# Mutating a nanobody against a viral tail assembly chaperone

The surface covered by this nanobody was mostly helical, with a few loop residues, and mixed hydrophobic side chains with polar and charged ones. It belonged to the target, a tail assembly chaperone (or possibly one domain of it) from a prokaryotic dsDNA virus.

Target sequence: MANKKRGFIDLQIGGKKRTLHFSMNFWSEFTEQMNIPLQDIGLAFEKGISLKGIRALIYSALLANDQEQGNVIDYTLFSVGTWLDNLDSEKINDIVQTMLESKILGISMSENVKPGKAKPSKAK

Starting nanobody: EVKLVESGGGLVQPGGSLRLSCAASGSTFKMNLMGWYRQTPGKQRDLVADILSSGSISYGDSVKGRFTISRDNTKNTVYLQMNSLKPEDTAVYYCYGFSSNLRMYWGQGTQVTVSS

Modelled complex:
């Protein structure tokens, strides 16, 4: 019996219990949805993520799990967008925590992000 | 507006110790992840260590066993205890954080120099 699922989180969303998986399939889909290469994906979060970005994140993690499991896909990117109002701050925090456990974001920043962003964050 | 403010850098002899601190000021958001990267002259930025609010920790291979990361969640502050410092540890150390509002923050960096 698996009481702990690393990289998995269950949500009541879109009318039923659904599972998000923050696997490499998630990162592949999310980078395509955001039109940002994996090596640069950390930069997408430095300016704050849009609602379109949040729906892409949720959609990509749902799709990753469901395709990995062979489940029927009964949603689209836009239908996920209609579900965002049902996510409270505690659920969003849990989603973020689960995504960060993959450590892919840190790896991308180490290997591919150049030092000293375009302008150092120095107050003037 | 959220700012990450580093402190504790400096010049130290090989084998010495330093303790870095980084505080997230102005934040009402929970900092899910806080950590440190370093930039060695002429090289890409490398992960030193990070720590999730849950306590889960990652270290870069070159610092395992010598560096210890910790955090105080009530103060949104992360600490890096650096022991057995080597000349190879010379770098600018950047604090970073990832918040529950899906935003990443970077500090301005603090210089650490390990030299006789």
């Amino acid at each position: 019996m698996a009481n702990k699922k690393r990289g998995f989180i269950d949500l009541q969303i879109g009318g039923k219990k659904r599972t998000l998986h923050f696997s490499m399939n998630f990162w592949s889909e999310f980078t395509e949805q955001m039109n940002i290469p994996l090596q640069d994906i950390g930069l997408a979060f430095e300016k704050g993520i849009s609602l379109k970005g949040i729906r892409a994140l949720i959609y990509s993690a749902l799709l990753a799990n469901d395709q990995e499991q062979g489940n029927v896909i009964d949603y689209t990117l836009f239908s996920v967008g209609t579900w965002l109002d049902n996510l409270d701050s505690e659920k969003i925090n849990d989603i973020v925590q689960t995504m960060l456990e993959s450590k892919i974001l840190g790896i991308s920043m180490s290997e591919n992000v150049k030092p000293g962003k375009a302008k150092p964050s120095k107050a003037k | 507006e959220v700012k990450l403010v580093e402190s504790g850098g400096g010049l130290v002899q090989p084998g010495g110790s330093l303790r870095l601190s980084c505080a997230a000021s102005g934040s009402t958001f929970k900092m899910n992840l806080m950590g440190w990267y370093r930039q060695t002259p002429g090289k890409q930025r490398d992960l030193v260590a990070d720590i999730l609010s849950s306590g889960s920790i990652s270290y870069g291979d070159s610092v395992k066993g010598r560096f210890t990361i910790s955090r105080d969640n009530t103060k949104n502050t992360v600490y890096l205890q650096m022991n057995s410092l080597k000349p190879e540890d010379t770098a600018v150390y950047y604090c970073y954080g990832f918040s529950s509002n899906l935003r990443m923050y970077w500090g301005q960096g603090t210089q650490v120099t390990v030299s006789s």

All structures and outcomes here were predicted by computer, and real binding may differ. Residues are numbered sequentially along each chain, without an antibody numbering scheme. Each candidate was built from and compared with the current lead, the best design up to that point.

## 1. Arg103→Ser

The binder's Arg103, in CDR3, rested against the target's Gly48. In silico, Arg103→Ser left affinity about where it was, and the starting design remained the lead. Serine only grazed the target's Phe45 and Gly48, which suggested that the long, charged side chain had contributed little.

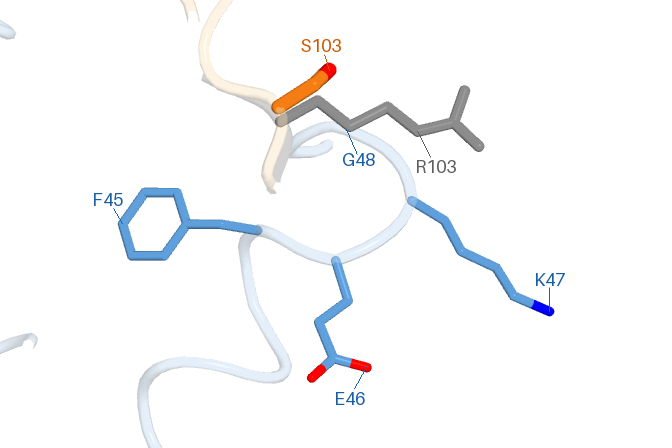
Arg103→Ser beside the target's Phe45, Glu46, Lys47 and Gly48, with the old side chain gray, the new one orange and target residues blue. The close-ups each come from a single predicted structure, whose polar contacts are dashed; the text goes by what most predictions agree on, which may be fewer bonds.

## 2. Leu52→Tyr, Ser54→Thr and Ser100→Thr

In the binder's CDR2, Leu52 lay against the target's Gln97, Leu100 and Glu101, while Ser54 hydrogen-bonded to Gln97. The binder's Ser100, in CDR3, touched the target's Asn93. As a predicted binder, the triple mutant was far inferior to the current lead and was dropped. It could not be placed reliably on the target. All three side chains had grown, so crowding was plausible, but no single mutation could be blamed.

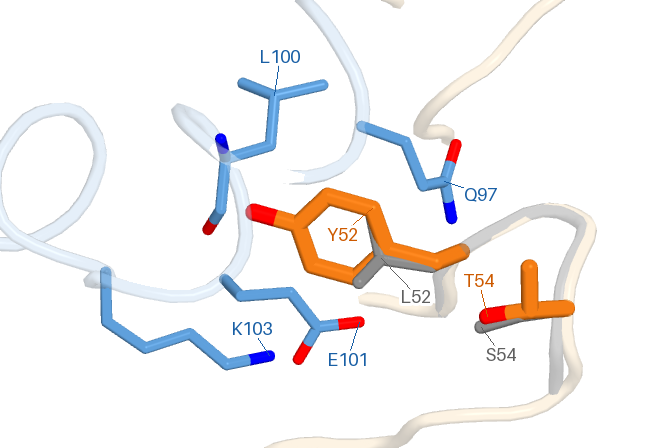
Leu52→Tyr and Ser54→Thr, laid onto the earlier design's pose, near the target's Gln97, Leu100, Glu101 and Lys103.

## 3. Asn32→Glu

Asn32, in the binder's CDR1, hydrogen-bonded to the target's Asn93 and Gln97 and leaned on its Val96. Modelled binding after Asn32→Glu was much weaker, and the mutation was discarded. No dependable pose emerged. Asparagine can both donate and accept hydrogen bonds, whereas glutamate's carboxylate only accepts them, and its charge may have been costly in these neutral surroundings.

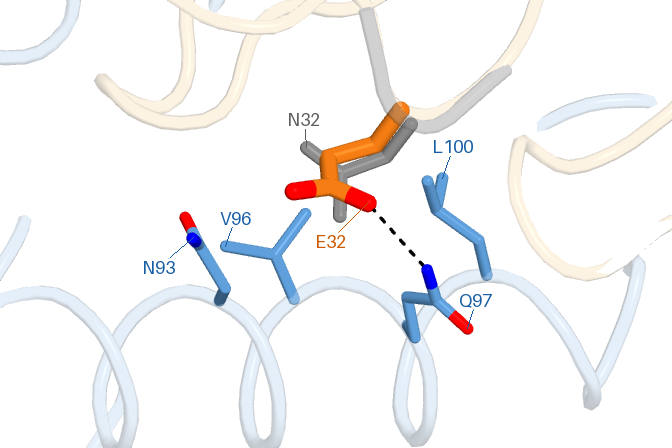
Asn32→Glu with the target's Asn93, Val96, Gln97 and Leu100.

## 4. Ser100→Asn

The binder's Ser100 sat against the target's Asn93. Predicted affinity for the Ser100→Asn variant went down, so serine stayed. Asparagine touched the same target residue without adding a hydrogen bond, and the contacts offered no clear explanation for the loss.

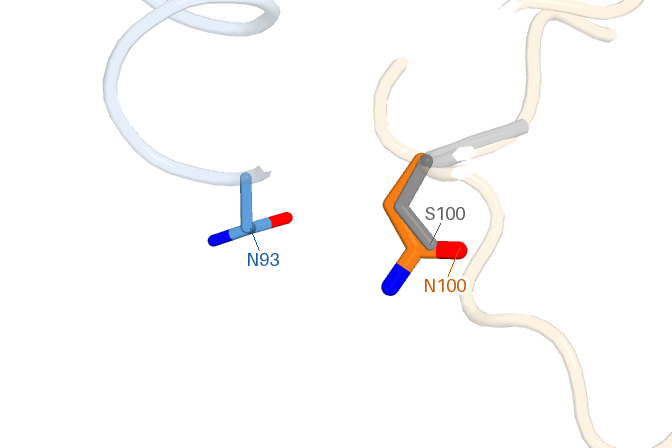
Ser100→Asn next to the target's Asn93.

## 5. Leu52→Glu

The binder's Leu52 covered the target's Leu100 and met Gln97 and Glu101 on the same helix. Following Leu52→Glu, the nanobody was expected to bind less tightly, and leucine was retained. The bound arrangement became uncertain. Glutamate probably made a poor partner for the target's hydrophobic Leu100 and may also have been repelled by Glu101.

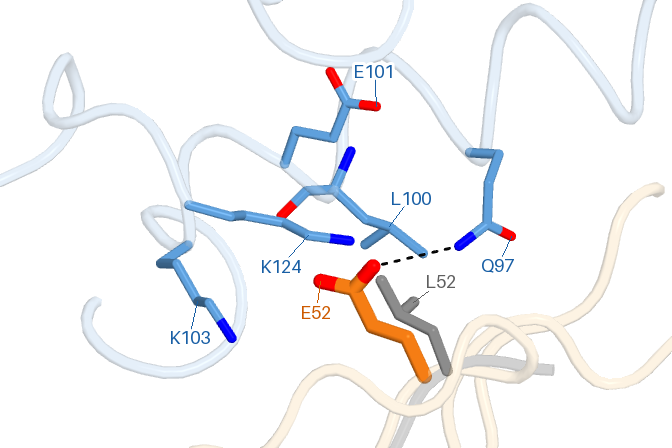
Leu52→Glu with the target's Gln97, Leu100, Glu101, Lys103 and Lys124.

## 6. Ser53→Thr

Ser53, in the binder's CDR2, formed a hydrogen bond with the target's Gln97. Changing it to threonine had no net effect on computed binding, and the lead stood. Threonine also carries a hydroxyl and kept the bond, while its extra methyl group apparently neither helped nor hindered.

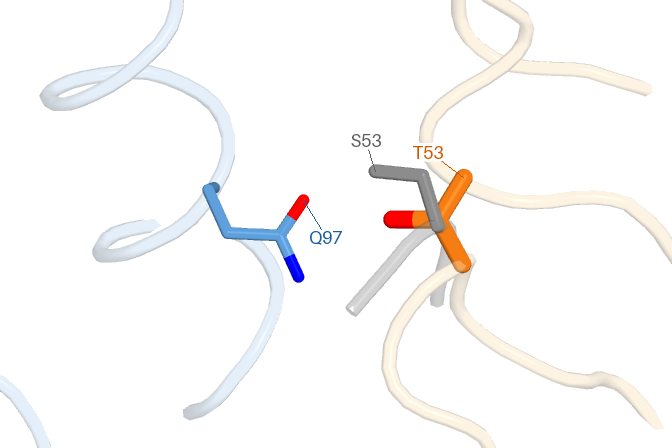
Ser53→Thr beside the target's Gln97.

## 7. Ser53→Thr, Ser58→Thr and Ser99→Ala

The binder's CDR2 residues Ser53 and Ser58 hydrogen-bonded to the target's Gln97 and Lys103, respectively. Its Ser99, in CDR3, just brushed the target's Val96. In silico, the three mutations together raised affinity, and this candidate became the current lead.

Both threonines preserved their hydrogen bonds and alanine still only brushed Val96, while the binder's framework Leu47 lost a backbone hydrogen bond to the target's Ser110. These contacts did not account for the gain. Since Ser53→Thr alone had been neutral, the benefit probably involved the other mutations or the combination.

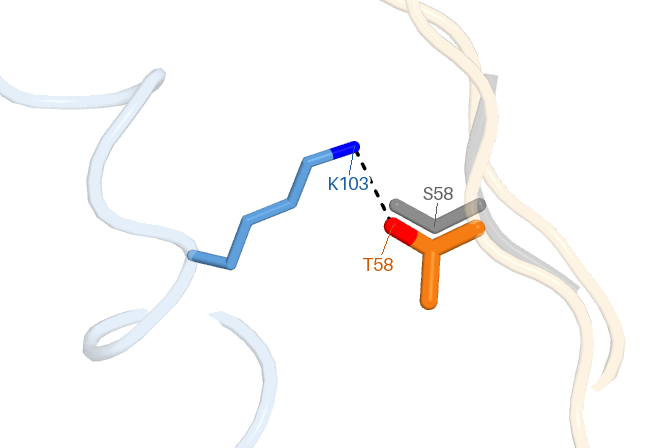
Ser58→Thr beside the target's Lys103.

## 8. Met104→Glu

Met104, in the binder's CDR3, nestled among the target's Gly42, Phe45, Glu46, Leu105 and Met109, and made a backbone-to-backbone hydrogen bond with Phe45. In terms of predicted binding, Met104→Glu left the nanobody far behind the current lead, and it was rejected. The variant found no convincing position on the target. Burying a carboxylate in a largely nonpolar site, next to the target's acidic Glu46, was the likely difficulty.

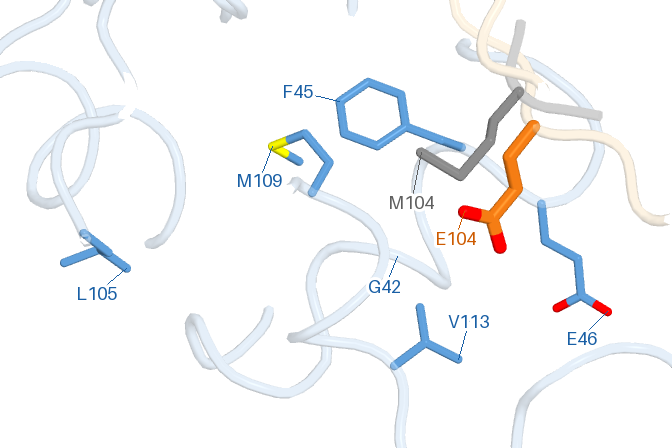
Met104→Glu among the target's Gly42, Phe45, Glu46, Leu105, Met109 and Val113.

## 9. Ile57→Val

The binder's Ile57, in CDR2, made only glancing contact with the target's Lys103. Computed binding after Ile57→Val was about the same, so the lead kept isoleucine. Valine formed a backbone hydrogen bond to Lys103, a reminder that an added contact need not improve a design. The side chain here seemed to matter little.

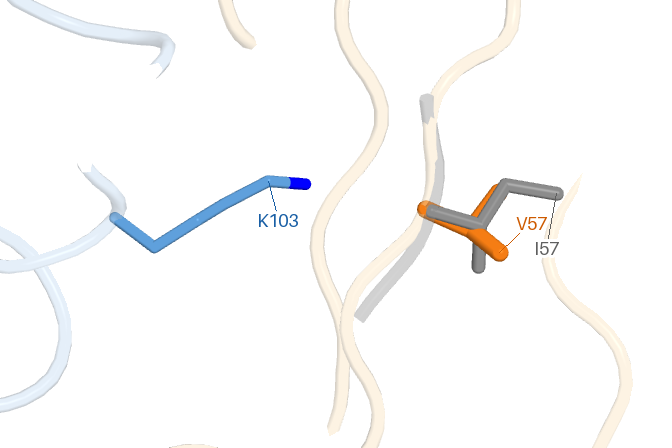
Ile57→Val near the target's Lys103.

## 10. Met104→Phe

The binder's Met104 occupied the site between the target's Phe45 and Met109, with its backbone bonded to that of Phe45. Predicted affinity for the Met104→Phe variant fell, and methionine stayed.

Phenylalanine still touched the target's Phe45 and Glu46, but lost the backbone bond and reached toward Val113, Lys114 and Pro115 as the pose shifted. Despite some new contacts elsewhere, the binder's Leu33, Tyr37 and Thr58 parted from the target's Leu100, Met109 and Lys103, respectively. The rigid ring was probably too bulky for the site.

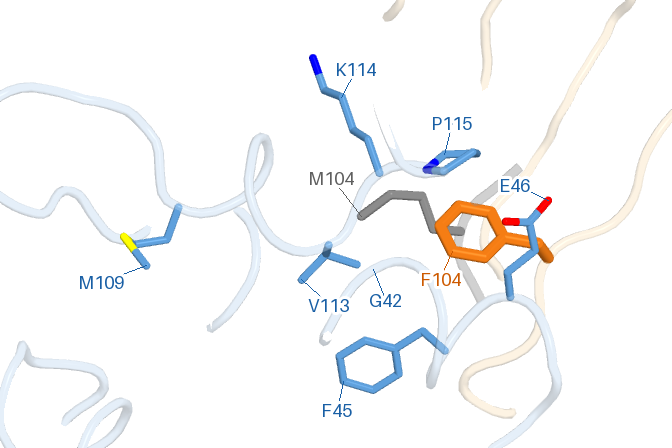
Met104→Phe with the target's Gly42, Phe45, Glu46, Met109, Val113, Lys114 and Pro115.

## 11. Leu52→Phe

In the current lead, the binder's Leu52 lay against the target's Leu100 and Glu101. Following Leu52→Phe, the nanobody was predicted to hold the target less tightly, and the mutation was set aside.

The ring kept both contacts and added the target's Gln97, but the binder moved. Its Arg45 gained a hydrogen bond to the backbone of the target's Lys114, while its Asn32 lost the target's Asn93 and Val96, and its Thr53 lost the bond to Gln97. Extra bulk seemed to have displaced these neighbors.

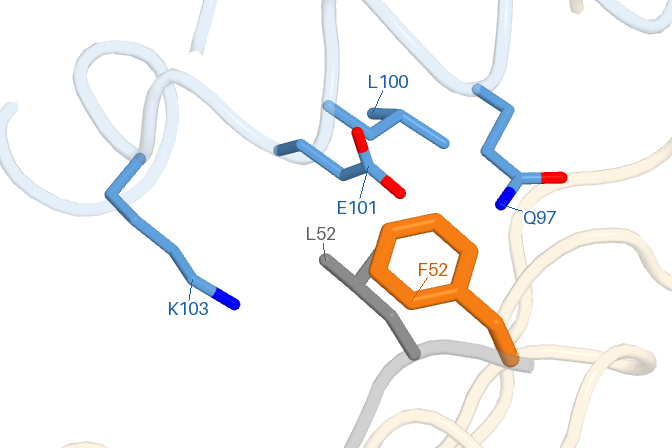
Leu52→Phe against the target's Gln97, Leu100, Glu101 and Lys103.

## 12. Lys30→Gln

Lys30, in the binder's CDR1, scarcely reached the target's Asn93. Replacing it with glutamine had no net effect on modelled binding, and the lead was unchanged. Glutamine made no lasting contact with the target, so the positive charge appeared dispensable.

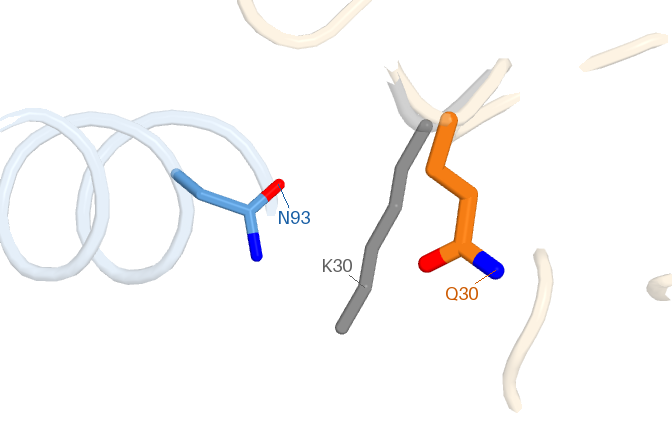
Lys30→Gln near the target's Asn93.

## 13. Lys30→Ser

This candidate shortened the binder's Lys30, which skimmed the target's Asn93, to serine. In silico, affinity hardly changed, and lysine was kept. Serine skimmed the same residue. With both length and charge making little difference, the position probably lay at the rim of the interface.

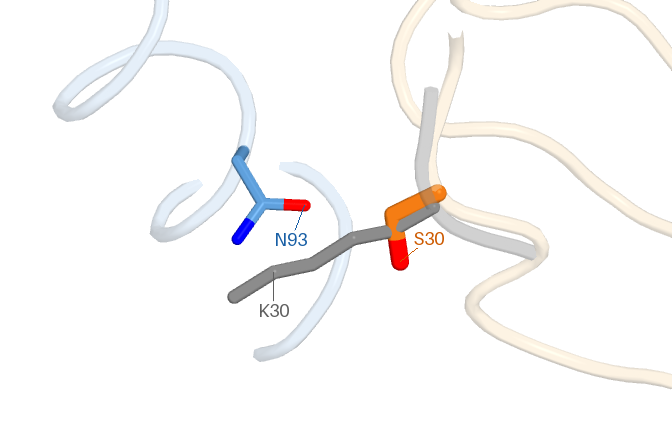
Lys30→Ser near the target's Asn93.

## 14. Met104→Leu

The binder's Met104 contacted the target's Gly42, Phe45, Glu46, Leu105 and Met109, alongside its backbone bond to Phe45. In terms of predicted binding, Met104→Leu made the nanobody superior to the current lead, and it was carried forward.

Leucine kept the backbone bond and all the packing except that with the target's Leu105. It is nonpolar like methionine and similar in volume, but less flexible, so it may have filled the site at a smaller entropic cost.

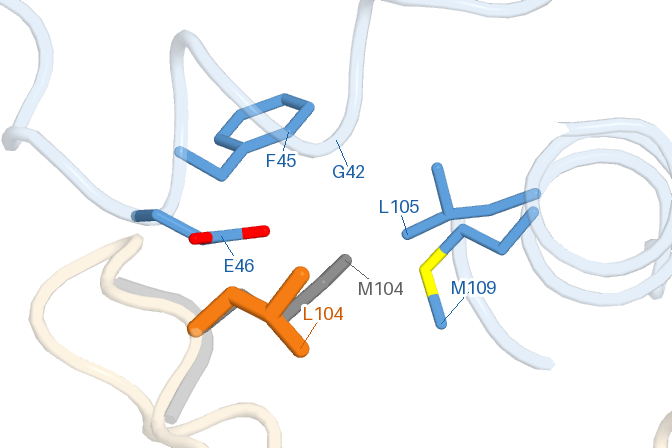
Met104→Leu among the target's Gly42, Phe45, Glu46, Leu105 and Met109.

## 15. Leu33→Phe, Phe98→Tyr and Arg103→Lys

The binder's Leu33, in CDR1, touched the target's Leu100, and its Phe98, in CDR3, was surrounded by the target's Phe45, Val96, Met99, Leu100 and Leu105. The binder's Arg103 hydrogen-bonded to the backbone of the target's Glu46 and lay along Lys47 and Gly48. Expected binding after the three mutations was much weaker, and none was kept.

No trustworthy pose was obtained. Position 103 had earlier tolerated serine, so suspicion fell on the added bulk at 33 or the tyrosine hydroxyl entering a hydrophobic pocket, though neither was tested alone.

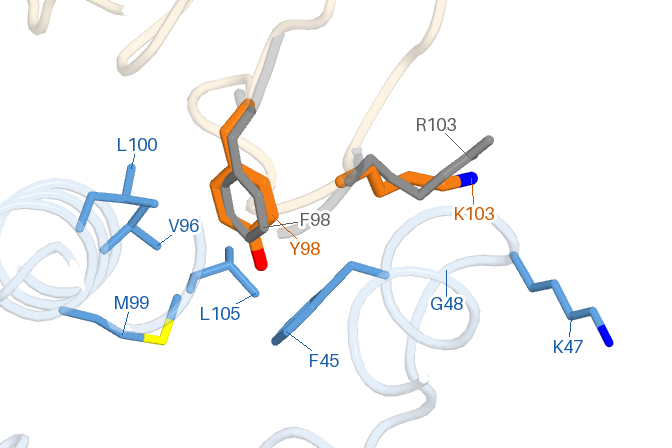
Phe98→Tyr and Arg103→Lys, laid onto the earlier design's pose, with the target's Phe45, Lys47, Gly48, Val96, Met99, Leu100 and Leu105.

## 16. Asn32→Asp

The binder's Asn32 bridged the target's Asn93 and Gln97 with hydrogen bonds and touched Val96. Predicted affinity for the Asn32→Asp variant dropped sharply, and asparagine remained.

Aspartate held only the target's Gln97, and the pose shifted. Some contacts formed with the target's Lys103 and Gly106, but the binder's Phe98 and Ser100 left the target's Met99 and Asn93. Because aspartate nearly matches asparagine in shape, the result pointed to the charge or the missing hydrogen-bond donor, consistent with glutamate's outcome.

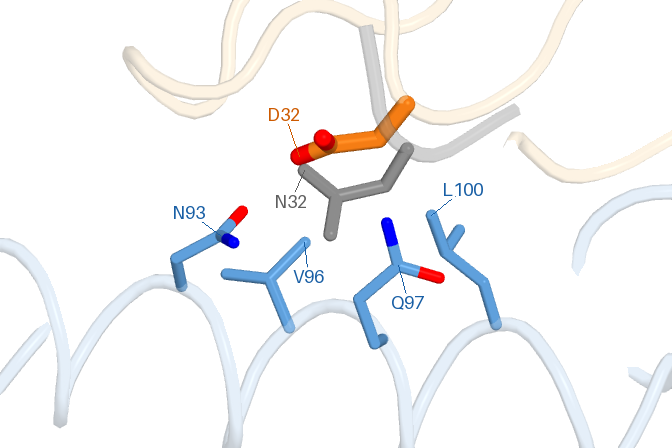
Asn32→Asp with the target's Asn93, Val96, Gln97 and Leu100.

## 17. Asn32→Ile, Thr53→Ser and Leu104→Pro

The binder's Asn32 and Thr53 both hydrogen-bonded to the target's Gln97, with Asn32 also bonding to Asn93. Its Leu104 sat among the target's Gly42, Phe45, Glu46 and Met109, with a backbone bond to Phe45. Following these mutations, the nanobody was expected to bind less tightly, and the lead held.

Serine kept its bond, while isoleucine packed against the target's Asn93, Val96, Gln97 and Leu100 without hydrogen bonding. Proline, which has no backbone NH, lost the bond to Phe45. The pose shifted, drawing the binder's Tyr37 off the target's Met109 and Ser110. The lost hydrogen bonds at 32 or 104 could have been responsible, but their effects could not be separated.

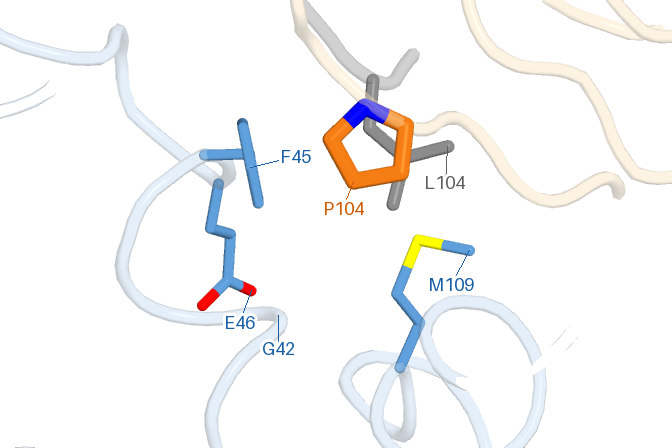
Leu104→Pro with the target's Gly42, Phe45, Glu46 and Met109.

## 18. Leu102→Ile

Leu102, in the binder's CDR3, reached into a hydrophobic cluster formed by the target's Phe45, Ile49, Ile54 and Val96. Changing it to isoleucine enhanced predicted binding, and this candidate became the current lead.

Isoleucine traded the target's Val96 for Ile92 and kept the other partners, while the binder's Arg103 slipped off the target's Lys47. The two side chains are isomers, so a better match of shape was the likely reason.

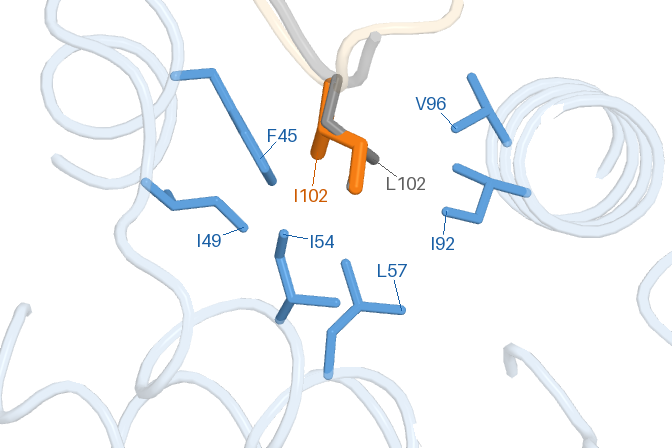
Leu102→Ile among the target's Phe45, Ile49, Ile54, Leu57, Ile92 and Val96.

## What this target wants from a binder

The best design overall was candidate 18, carrying Ser53→Thr, Ser58→Thr, Ser99→Ala, Leu102→Ile and Met104→Leu. It was predicted to bind far better than the starting nanobody, although its modelled interface was only moderately certain.

Final sequence: EVKLVESGGGLVQPGGSLRLSCAASGSTFKMNLMGWYRQTPGKQRDLVADILTSGSITYGDSVKGRFTISRDNTKNTVYLQMNSLKPEDTAVYYCYGFASNIRLYWGQGTQVTVSS

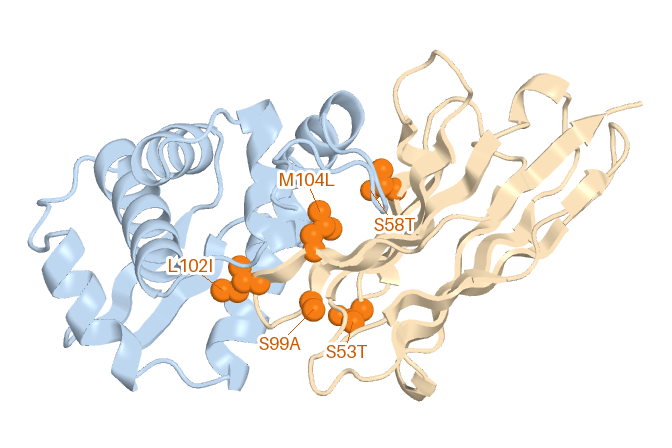
The whole final complex, with the target pale blue, the binder pale orange and the side chains that differ from the start as orange spheres.

The predictions favored a hydrophobic CDR3 gathered around the target's Phe45. The binder's Phe98 lay at its center, isoleucine suited position 102, and leucine suited 104, where the backbone also bonded to the target. The binder's Tyr37, Tyr96 and Trp106 covered the target's Met109 throughout the final interface, but were never varied.

Along the target's helix from Asn93 to Glu101, the predictions favored the binder's neutral amide at 32, leucine at 52, and serine over asparagine at 100. Small hydroxyl side chains at binder positions 53 and 58 bonded to the target's Gln97 and Lys103. Binder positions 30, 57 and 103 tolerated the single mutations tried.

The changes to avoid, by these predictions, were acidic side chains at binder positions 32, 52 and 104, and aromatic rings at 52 and 104. Modest changes of shape that preserved a residue's chemistry and its hydrogen bonds fared best.